The target is a bacterial ChlI/MoxR AAA lid domain-containing protein, and the sequence used here may be just one domain of it.

Target sequence: MFNIKVDYPSEEEEFEIVDTTTSREAATPVNVLSADDIVNIQRLIRRVPVSEHVLKYAVKLVRTSRDENLDDIGGYLSWGAGPRAGQYLILGSKARAIMMGRTTCDIEDVRAVAYPVLRHRLVTNFRAEADGVTADDLIGRLLEKVEP

Starting minibinder, 78 residues: QYSRKEIIKKIIEFLVIIFSKILGVDEDELRKFFYRLLERNGGNPEKVFLKIFEGYVFAMDNADNEEERRKEFLKVLQ

Backbone model:
């Protein structure tokens, strides 16, 4: 019997999506007028390698944001982050490494860009509003729960 | 090797070069804006980067053309 995921890719599929879309020939969404802009970003950061470990960490953060069984995270979300978040986590990590004069990106880079990337992609619910729990609070909890 | 001011200058120029092309904005105008943002963030170039990247991600998600992208980008940085 085949196990078929509903709307989200498997962890392995999401890893491959992030890996391929942050490589030289990654495609951007069609409705974005920034195709030239995306190419320019990829050209500038293409030279920063990213290890499988860092890629897996970024994917794990995104997938954990969608885990409805986590009481103190999923209980406050209408929706977690979609697969594009992983792409932004890696792009941001590479840009940060370059900006800091490094030749590789690391777990610390992913953790640093998690807030700007995820803040607008996590959709909090009414319970979050009632309890005063913000997207930033939930990102902090994600970073505590997901081990590198 | 590089002084703190030289490092900050290199970081700001890096950001200007990348985002002027993305946003279709004159480099001198963007440079002035980014230095103002640096001042508002206590001279910390990492905070400036994170704010600019947030604006970029937000603009890519919420705008369909270059003009709207620039507008949405600036909203986040305000």
């Amino acid at each position: 019997m085949f196990n078929i995921k509903v709307d989200y890719p498997s962890e392995e599929e999401e890893f491959e999506i992030v890996d391929t879309t942050t490589s030289r020939e990654a495609a951007t969404p069609v409705n974005v007028l920034s195709a030239d802009d995306i190419v320019n970003i990829q050209r500038l950061i293409r030279r920063v390698p990213v290890s499988e470990h860092v890629l897996k960490y970024a994917v794990k953060l995104v997938r954990t944001s969608r885990d409805e069984n986590l009481d103190d995270i999923g209980g406050y979300l209408s929706w977690g982050a979609g697969p594009r978040a992983g792409q932004y986590l890696i792009l941001g990590s590479k840009a940060r490494a370059i900006m800091m004069g490094r030749t590789t990106c690391d777990i610390e880079d992913v953790r640093a860009v998690a807030y700007p990337v995820l803040r607008h992609r996590l959709v909090t619910n009414f319970r979050a509003e009632a309890d005063g729990v913000t997207a930033d609070d939930l990102i902090g909890r994600l970073l505590e729960k997901v081990e590198p | 090797q590089y002084s703190r001011k030289e490092i900050i200058k290199k970081i700001i120029e890096f950001l200007v070069i990348i985002f002027s092309k993305i946003l279709g904005v004159d480099e001198d105008e963007l440079r002035k804006f980014f230095y103002r943002l640096l001042e508002r963030n206590g001279g910390n170039p990492e905070k400036v980067f994170l704010k600019i990247f947030e604006g970029y991600v937000f603009a890519m998600d919420n705008a369909d053309n270059e003009e709207e992208r620039r507008k949405e980008f600036l909203k986040v940085l305000q």

The site is mostly helical. The binder's first helix meets the target's nonpolar I41, I98 and M99, while its third crosses Y88, G92 and V117, bordered by the target's positively charged R96, R119 and R121. Replacements are always in the binder, and residues written like M99 are the target's unless stated otherwise. All structures and binding effects here are computed, with nothing measured.

What comes of I to Q at position 11 and I to R at position 17? Both lie in the first helix, where position 11 rests on M99 and position 17 has no steady partner.

Result: Computed binding goes up, making this variant the current lead. In a shifted pose, glutamine still touches M99 and also hydrogen bonds to its backbone, while arginine grazes I38. The new bond may help, though the two replacements are not separated.

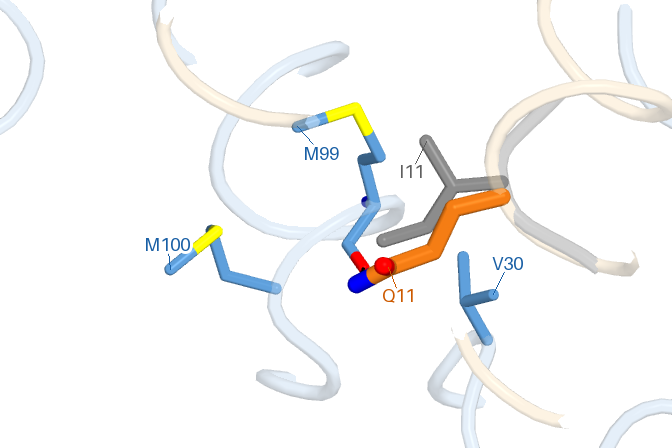
I to Q at position 11, old side chain gray and new orange, with target V30, M99 and M100 in blue. Only one of the repeated predictions is pictured each time, with dashes for its possible hydrogen bonds; only those that persist from model to model count as bonds in the text.

How does R to W at position 17 fare with F to T at position 53? The arginine grazes I38, and the third-helix phenylalanine nestles among Y88, L91, G92 and V117.

Result: The variant scores far below the current lead. Threonine touches only P116, tryptophan brushes L44, and the shifted binder loses its hydrogen bond to M99. A small polar residue probably leaves the phenylalanine's space underfilled.

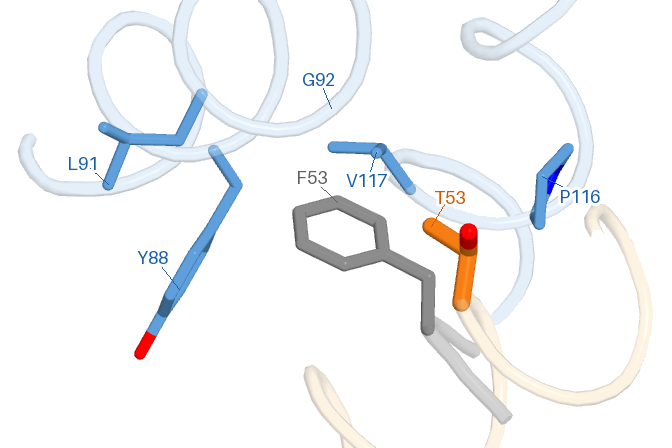
F to T at position 53, with target Y88, L91, G92, P116 and V117.

What about Q to L at position 11 and F to Y at position 58? The glutamine bonds to the M99 backbone, and the phenylalanine lies against H120.

Result: Computed binding goes down sharply. Both new residues keep those neighbors, but leucine's side chain cannot hydrogen bond. The pose moves and sheds contacts with Y88, G92 and I98, possibly for want of that bond.

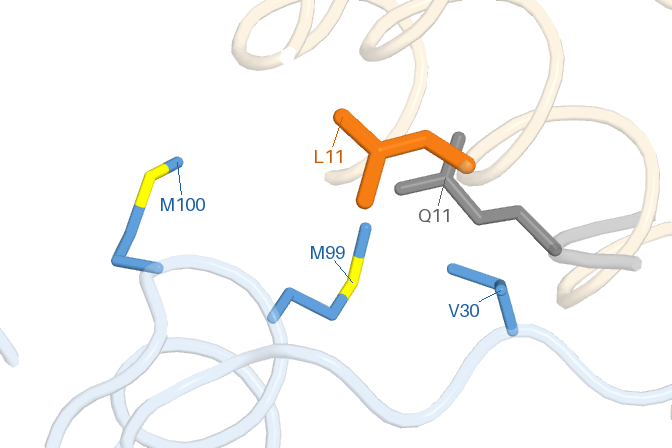
Q to L at position 11, with target V30, M99 and M100.

What follows from K to L at position 10 and M to E at position 60? The lysine skims L33, and the methionine leans on Y88.

Result: Predicted binding holds steady, and the current lead stays. Leucine finds no lasting contact and glutamate still meets Y88, suggesting that neither position is very demanding.

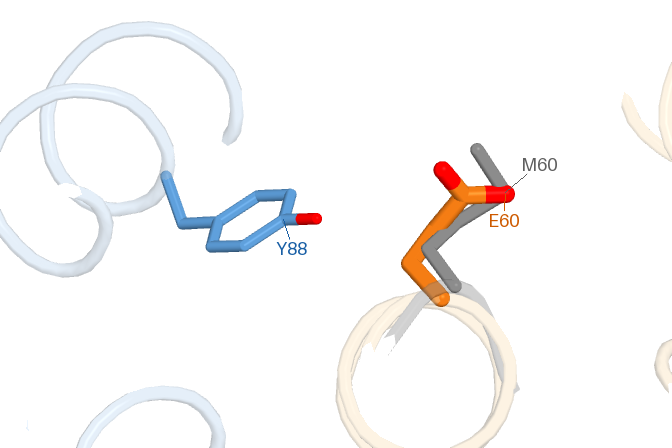
M to E at position 60, with target Y88.

How does the binder respond to L to M at position 15, E to D at position 54, M to L at position 60 and D to N at position 61? Positions 15 and 60 touch M99 and Y88, respectively. Position 54 forms a salt bridge with R119 and a hydrogen bond with H120, and position 61 pairs with R121.

Result: This is a much poorer predicted binder. Aspartate keeps the links to R119 and H120, while neutral asparagine trades the R121 salt bridge for hydrogen bonds. The pose shifts, taking the binder's F53 off Y88. Shorter reach at 54 and lost charge at 61 may both contribute.

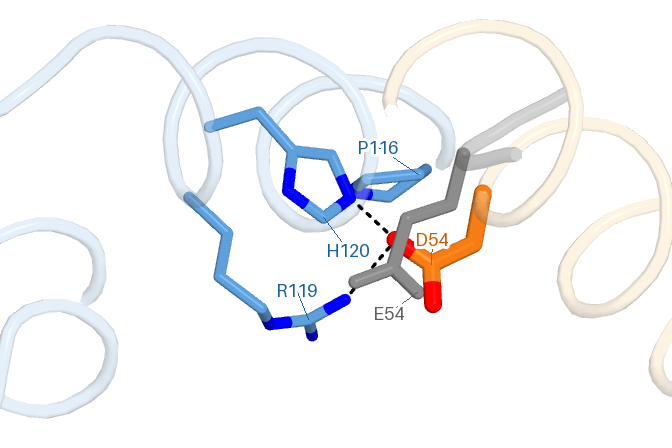
E to D at position 54, with target P116, R119 and H120.

What does V to I at position 25 do? This loop residue has no steady contact with the target.

Result: It is predicted to boost binding and joins the current lead. The slightly larger isoleucine also stays off the target, so the contacts do not explain the gain.

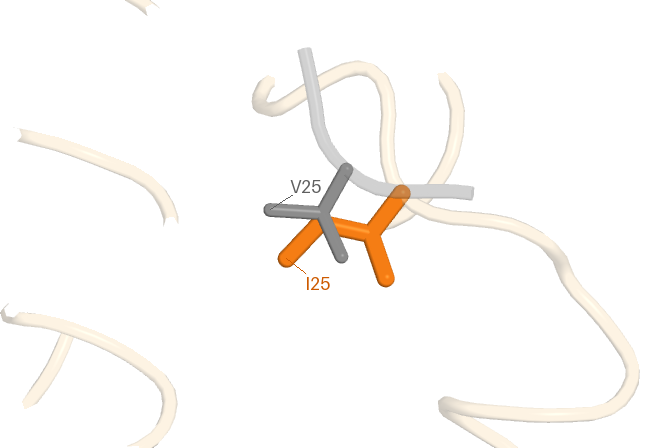
V to I at position 25, with no target residue close enough to draw.

What happens with F to I at position 14, Y to I at position 56, V to A at position 57 and D to L at position 61? The phenylalanine touches I41, I98 and M99, the tyrosine grazes Y88 and L91, the valine meets Y88, and the aspartate pairs with R121.

Result: Computed binding goes far down, and the variant cannot be placed reliably on the target. Shrinking three side chains while removing a salt bridge plausibly takes away too much, but no single replacement can be blamed.

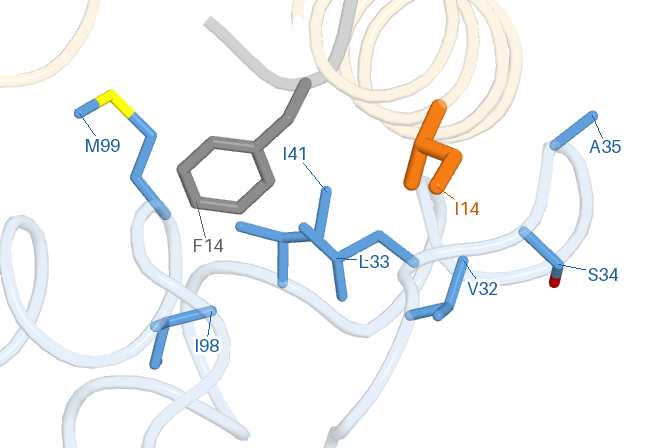
F to I at position 14, overlaid on the earlier pose, with target residues including I41, I98 and M99.

How do L to S at position 15 and K to R at position 21 turn out? The leucine sits against M99, and the lysine lightly touches V39 and Q42.

Result: Together they are predicted to diminish binding greatly. Arginine reaches I41, but serine hardly meets M99. Losing nonpolar cover over that methionine seems the likelier cause.

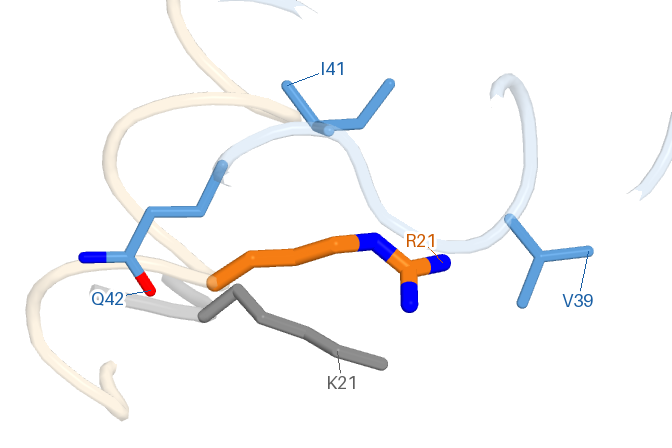
K to R at position 21, with target V39, I41 and Q42.

What of a charge reversal, K to E at position 21? The lysine only skims V39 and Q42.

Result: The variant scores about level with the current lead and is set aside. Glutamate hydrogen bonds to the I41 backbone, a gain perhaps offset by the cost of shedding water.

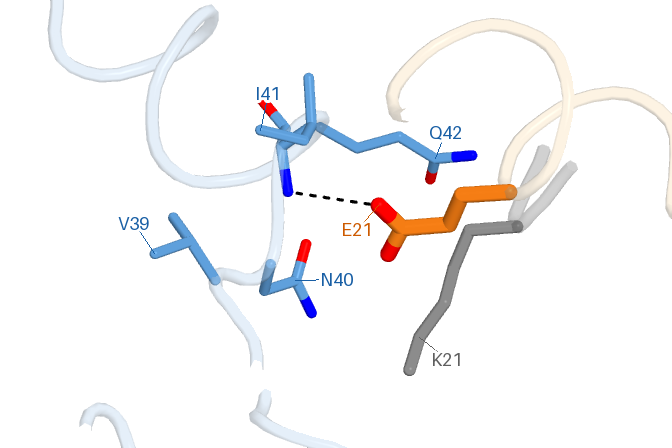
K to E at position 21, with target V39, N40, I41 and Q42.

What if I to L at position 18 accompanies K to E at position 21? The isoleucine lies against I41 and I45, and the lysine brushes V39 and Q42.

Result: This better predicted binder becomes the current lead. Leucine keeps both neighbors, and glutamate again bonds to the I41 backbone. Since glutamate alone changes little, leucine's shape probably matters, by itself or in combination.

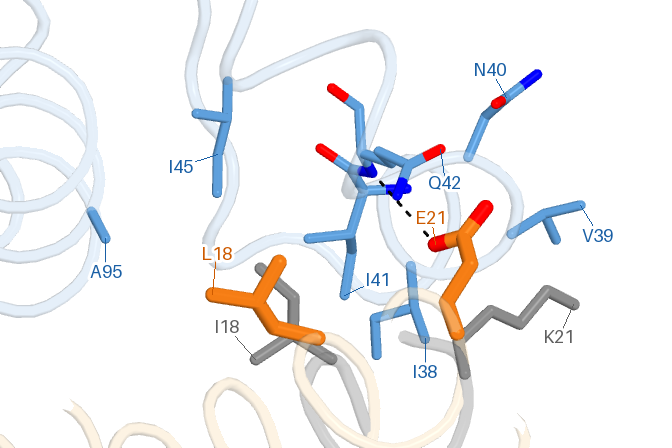
I to L at position 18 and K to E at position 21, with target residues including I41, Q42 and I45.

Where do R to P at position 17 and E to D at position 29 take the design? The arginine now rests on I41, while the second-helix glutamate has no steady partner.

Result: Computed binding goes down. Proline touches I38 instead, and the binder's F49 leaves V113. Lacking a backbone amide hydrogen, proline may distort the first helix.

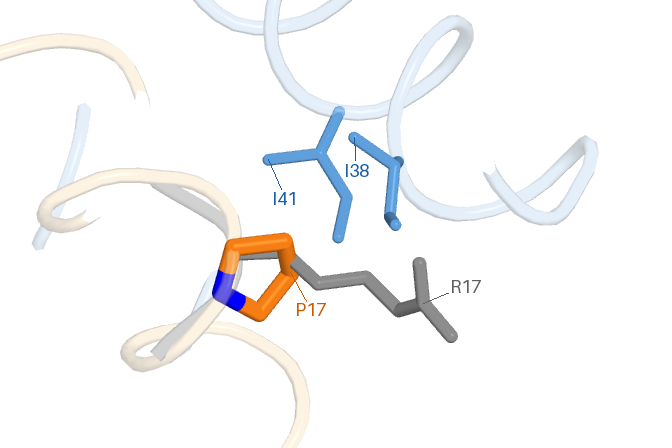
R to P at position 17, with target I38 and I41.

What is the effect of E to K at position 27? This second-helix glutamate makes no lasting target contact.

Result: Predicted binding is essentially unchanged, and the replacement is not kept. Lysine also stays clear of the target, which probably explains why either charge serves.

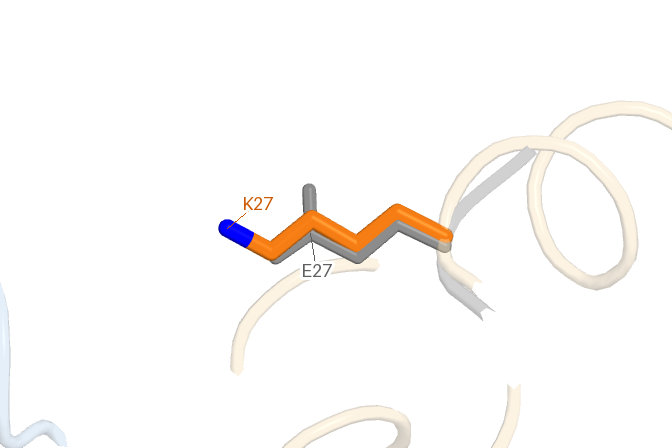
E to K at position 27, with no target residue near enough to show.

How does a variant fare with Q to E at position 11, L to V at position 18, E to L at position 46 and L to I at position 50? Position 11 bonds to the M99 backbone, and 18 touches I41 and I45. In the third helix, 46 pairs with R96, and 50 covers V113 and P116.

Result: It scores far below the current lead, with no dependable pose. Charged glutamate cannot donate a hydrogen bond as glutamine can, and leucine cannot form a salt bridge. Either loss could matter, as could the reshaped nonpolar side chains.

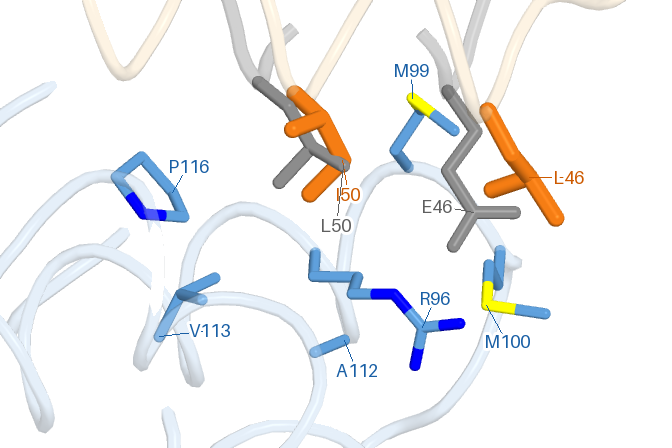
E to L at position 46 and L to I at position 50, with target residues including R96, V113 and P116.

What does E to L at position 21 bring? The glutamate hydrogen bonds to the I41 backbone.

Result: Computed binding hardly moves, and glutamate stays. Leucine makes no steady contact, again suggesting that this bond adds little.

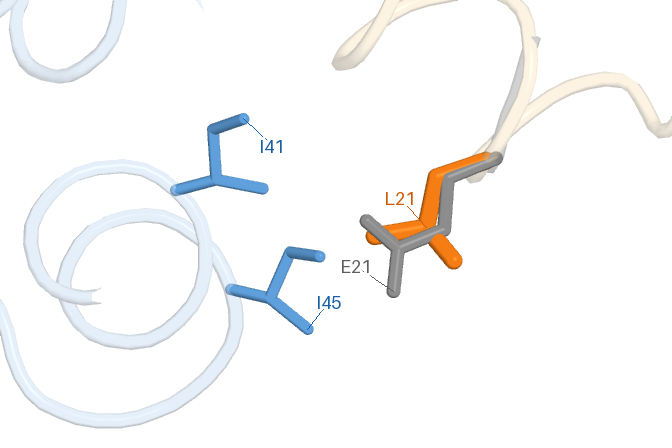
E to L at position 21, with target I41 and I45.

What does Q to L at position 11 do alone? The glutamine touches M99 and bonds to its backbone.

Result: The replacement is predicted to diminish binding severely. Leucine still touches M99, but the bond disappears and the pose shifts. Nonpolar contact seems insufficient here, probably because a directional hydrogen bond helps align the first helix.

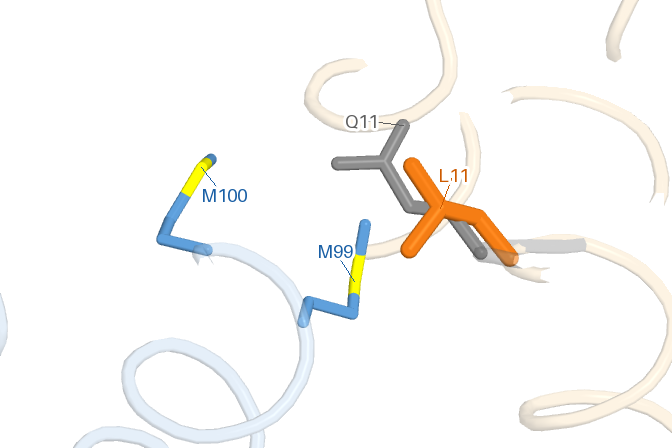
Q to L at position 11, with target M99 and M100.

How about F to M at position 53? The ring sits among Y88, L91, G92 and V117.

Result: The variant is a comparable predicted binder, and phenylalanine is retained. Methionine meets G92 and P116, while contacts with V39, A95 and M100 appear elsewhere. A large nonpolar side chain apparently suffices without being aromatic.

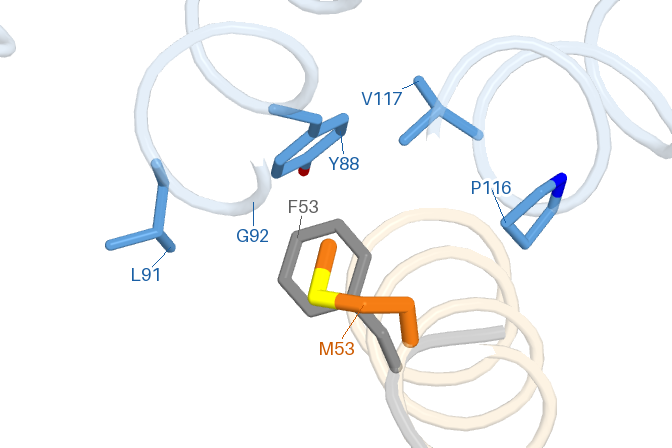
F to M at position 53, with target Y88, L91, G92, P116 and V117.

What comes of K to Y at position 10 and L to K at position 50? The lysine now has no steady partner, and the leucine covers V113 and P116.

Result: This variant scores below the current lead. Tyrosine gains L33, while the new lysine meets A112 in place of leucine's partners. A charged side chain probably suits this nonpolar patch poorly.

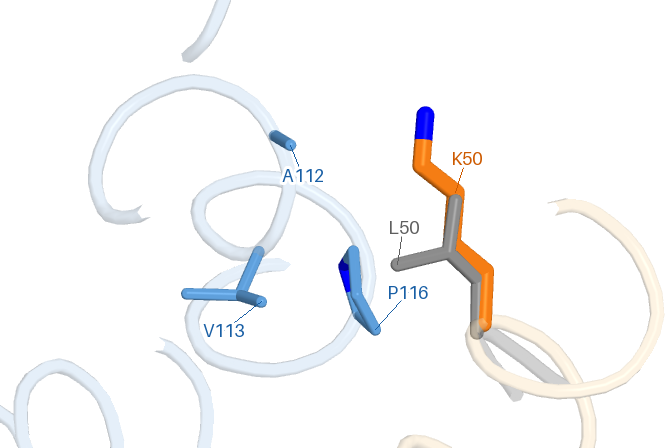
L to K at position 50, with target A112, V113 and P116.

What happens with F to E at position 14 and E to W at position 54? The phenylalanine touches I41, I98 and M99, and the glutamate lies on P116 while bonding to R119 and H120.

Result: Computed binding goes down. The new glutamate only grazes I98 and M99, and tryptophan touches P116 and H120 without the former polar bonds. The binder's Q11 also loses its hydrogen bond, so losses on either helix could be responsible.

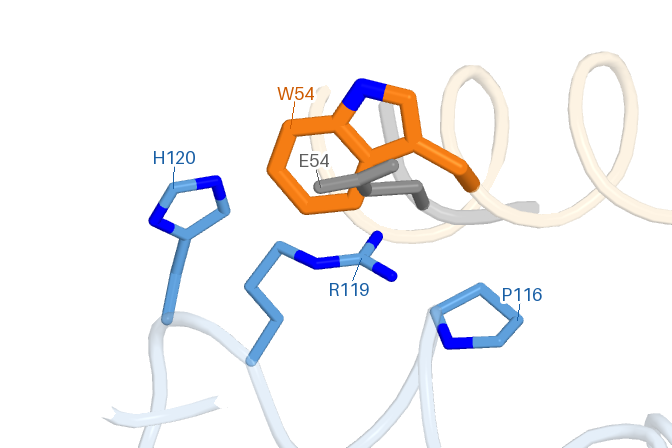
E to W at position 54, with target P116, R119 and H120.

How does the binder take I to L at position 22, K to R at position 32, E to D at position 46 and E to L at position 72? Position 22 touches Q42 and 46 pairs with R96, while 32 and 72, in the second and fourth helices, lack steady target contacts.

Result: The set is predicted to boost binding and enters the current lead. Position 22 still meets Q42, aspartate keeps the salt bridge and adds M100, and the other two stay off the target. The binder's E21 settles against N40 and I41, while its L50 leaves P116. A closer local fit may help, but the credit cannot be divided.

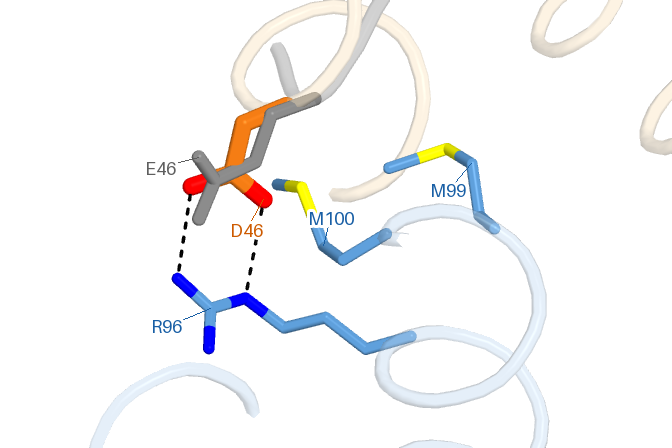
E to D at position 46, with target R96, M99 and M100.

That variant is the best overall, a far better predicted binder than the start, with a confidently modelled interface. The binder carries forward Q11, R17, L18, E21, L22, I25, R32, D46 and L72.

Final sequence: QYSRKEIIKKQIEFLVRLFSELLGIDEDELRRFFYRLLERNGGNPDKVFLKIFEGYVFAMDNADNEEERRKLFLKVLQ

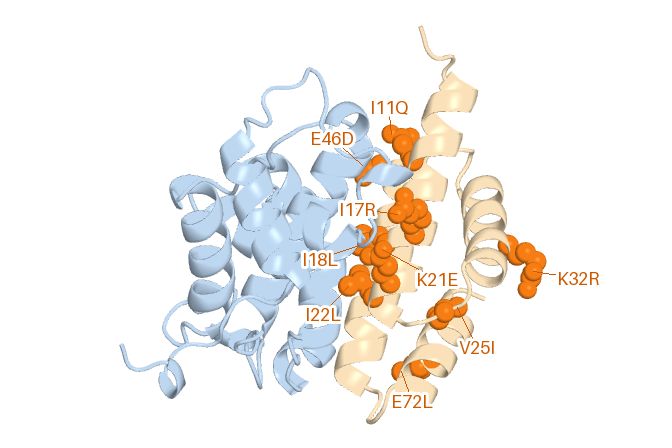
The final complex, with the target pale blue, the binder pale orange and side chains that differ from the start as orange spheres.

What, then, does this target want from a binder? On the first helix, the predictions most clearly favor glutamine at position 11, hydrogen bonded to the M99 backbone. They also favor substantial nonpolar residues over I41, I98 and M99: phenylalanine at position 14 and leucine at 15 and 18. Position 21 accepts lysine, glutamate or leucine.

On the third helix, the favored designs put large nonpolar side chains at positions 49, 50 and 53, across Y88, G92, A95, V113 and V117, with phenylalanine or methionine serving at 53. Acidic residues at positions 46, 54 and 61 pair with R96, R119 and R121, respectively.

The predictions argue against leucine at position 11. Less certainly, because those replacements come in groups, they disfavor small polar or charged residues at 14, 15, 50 and 53, proline within the first helix, and removal of the acids that face the target's arginines.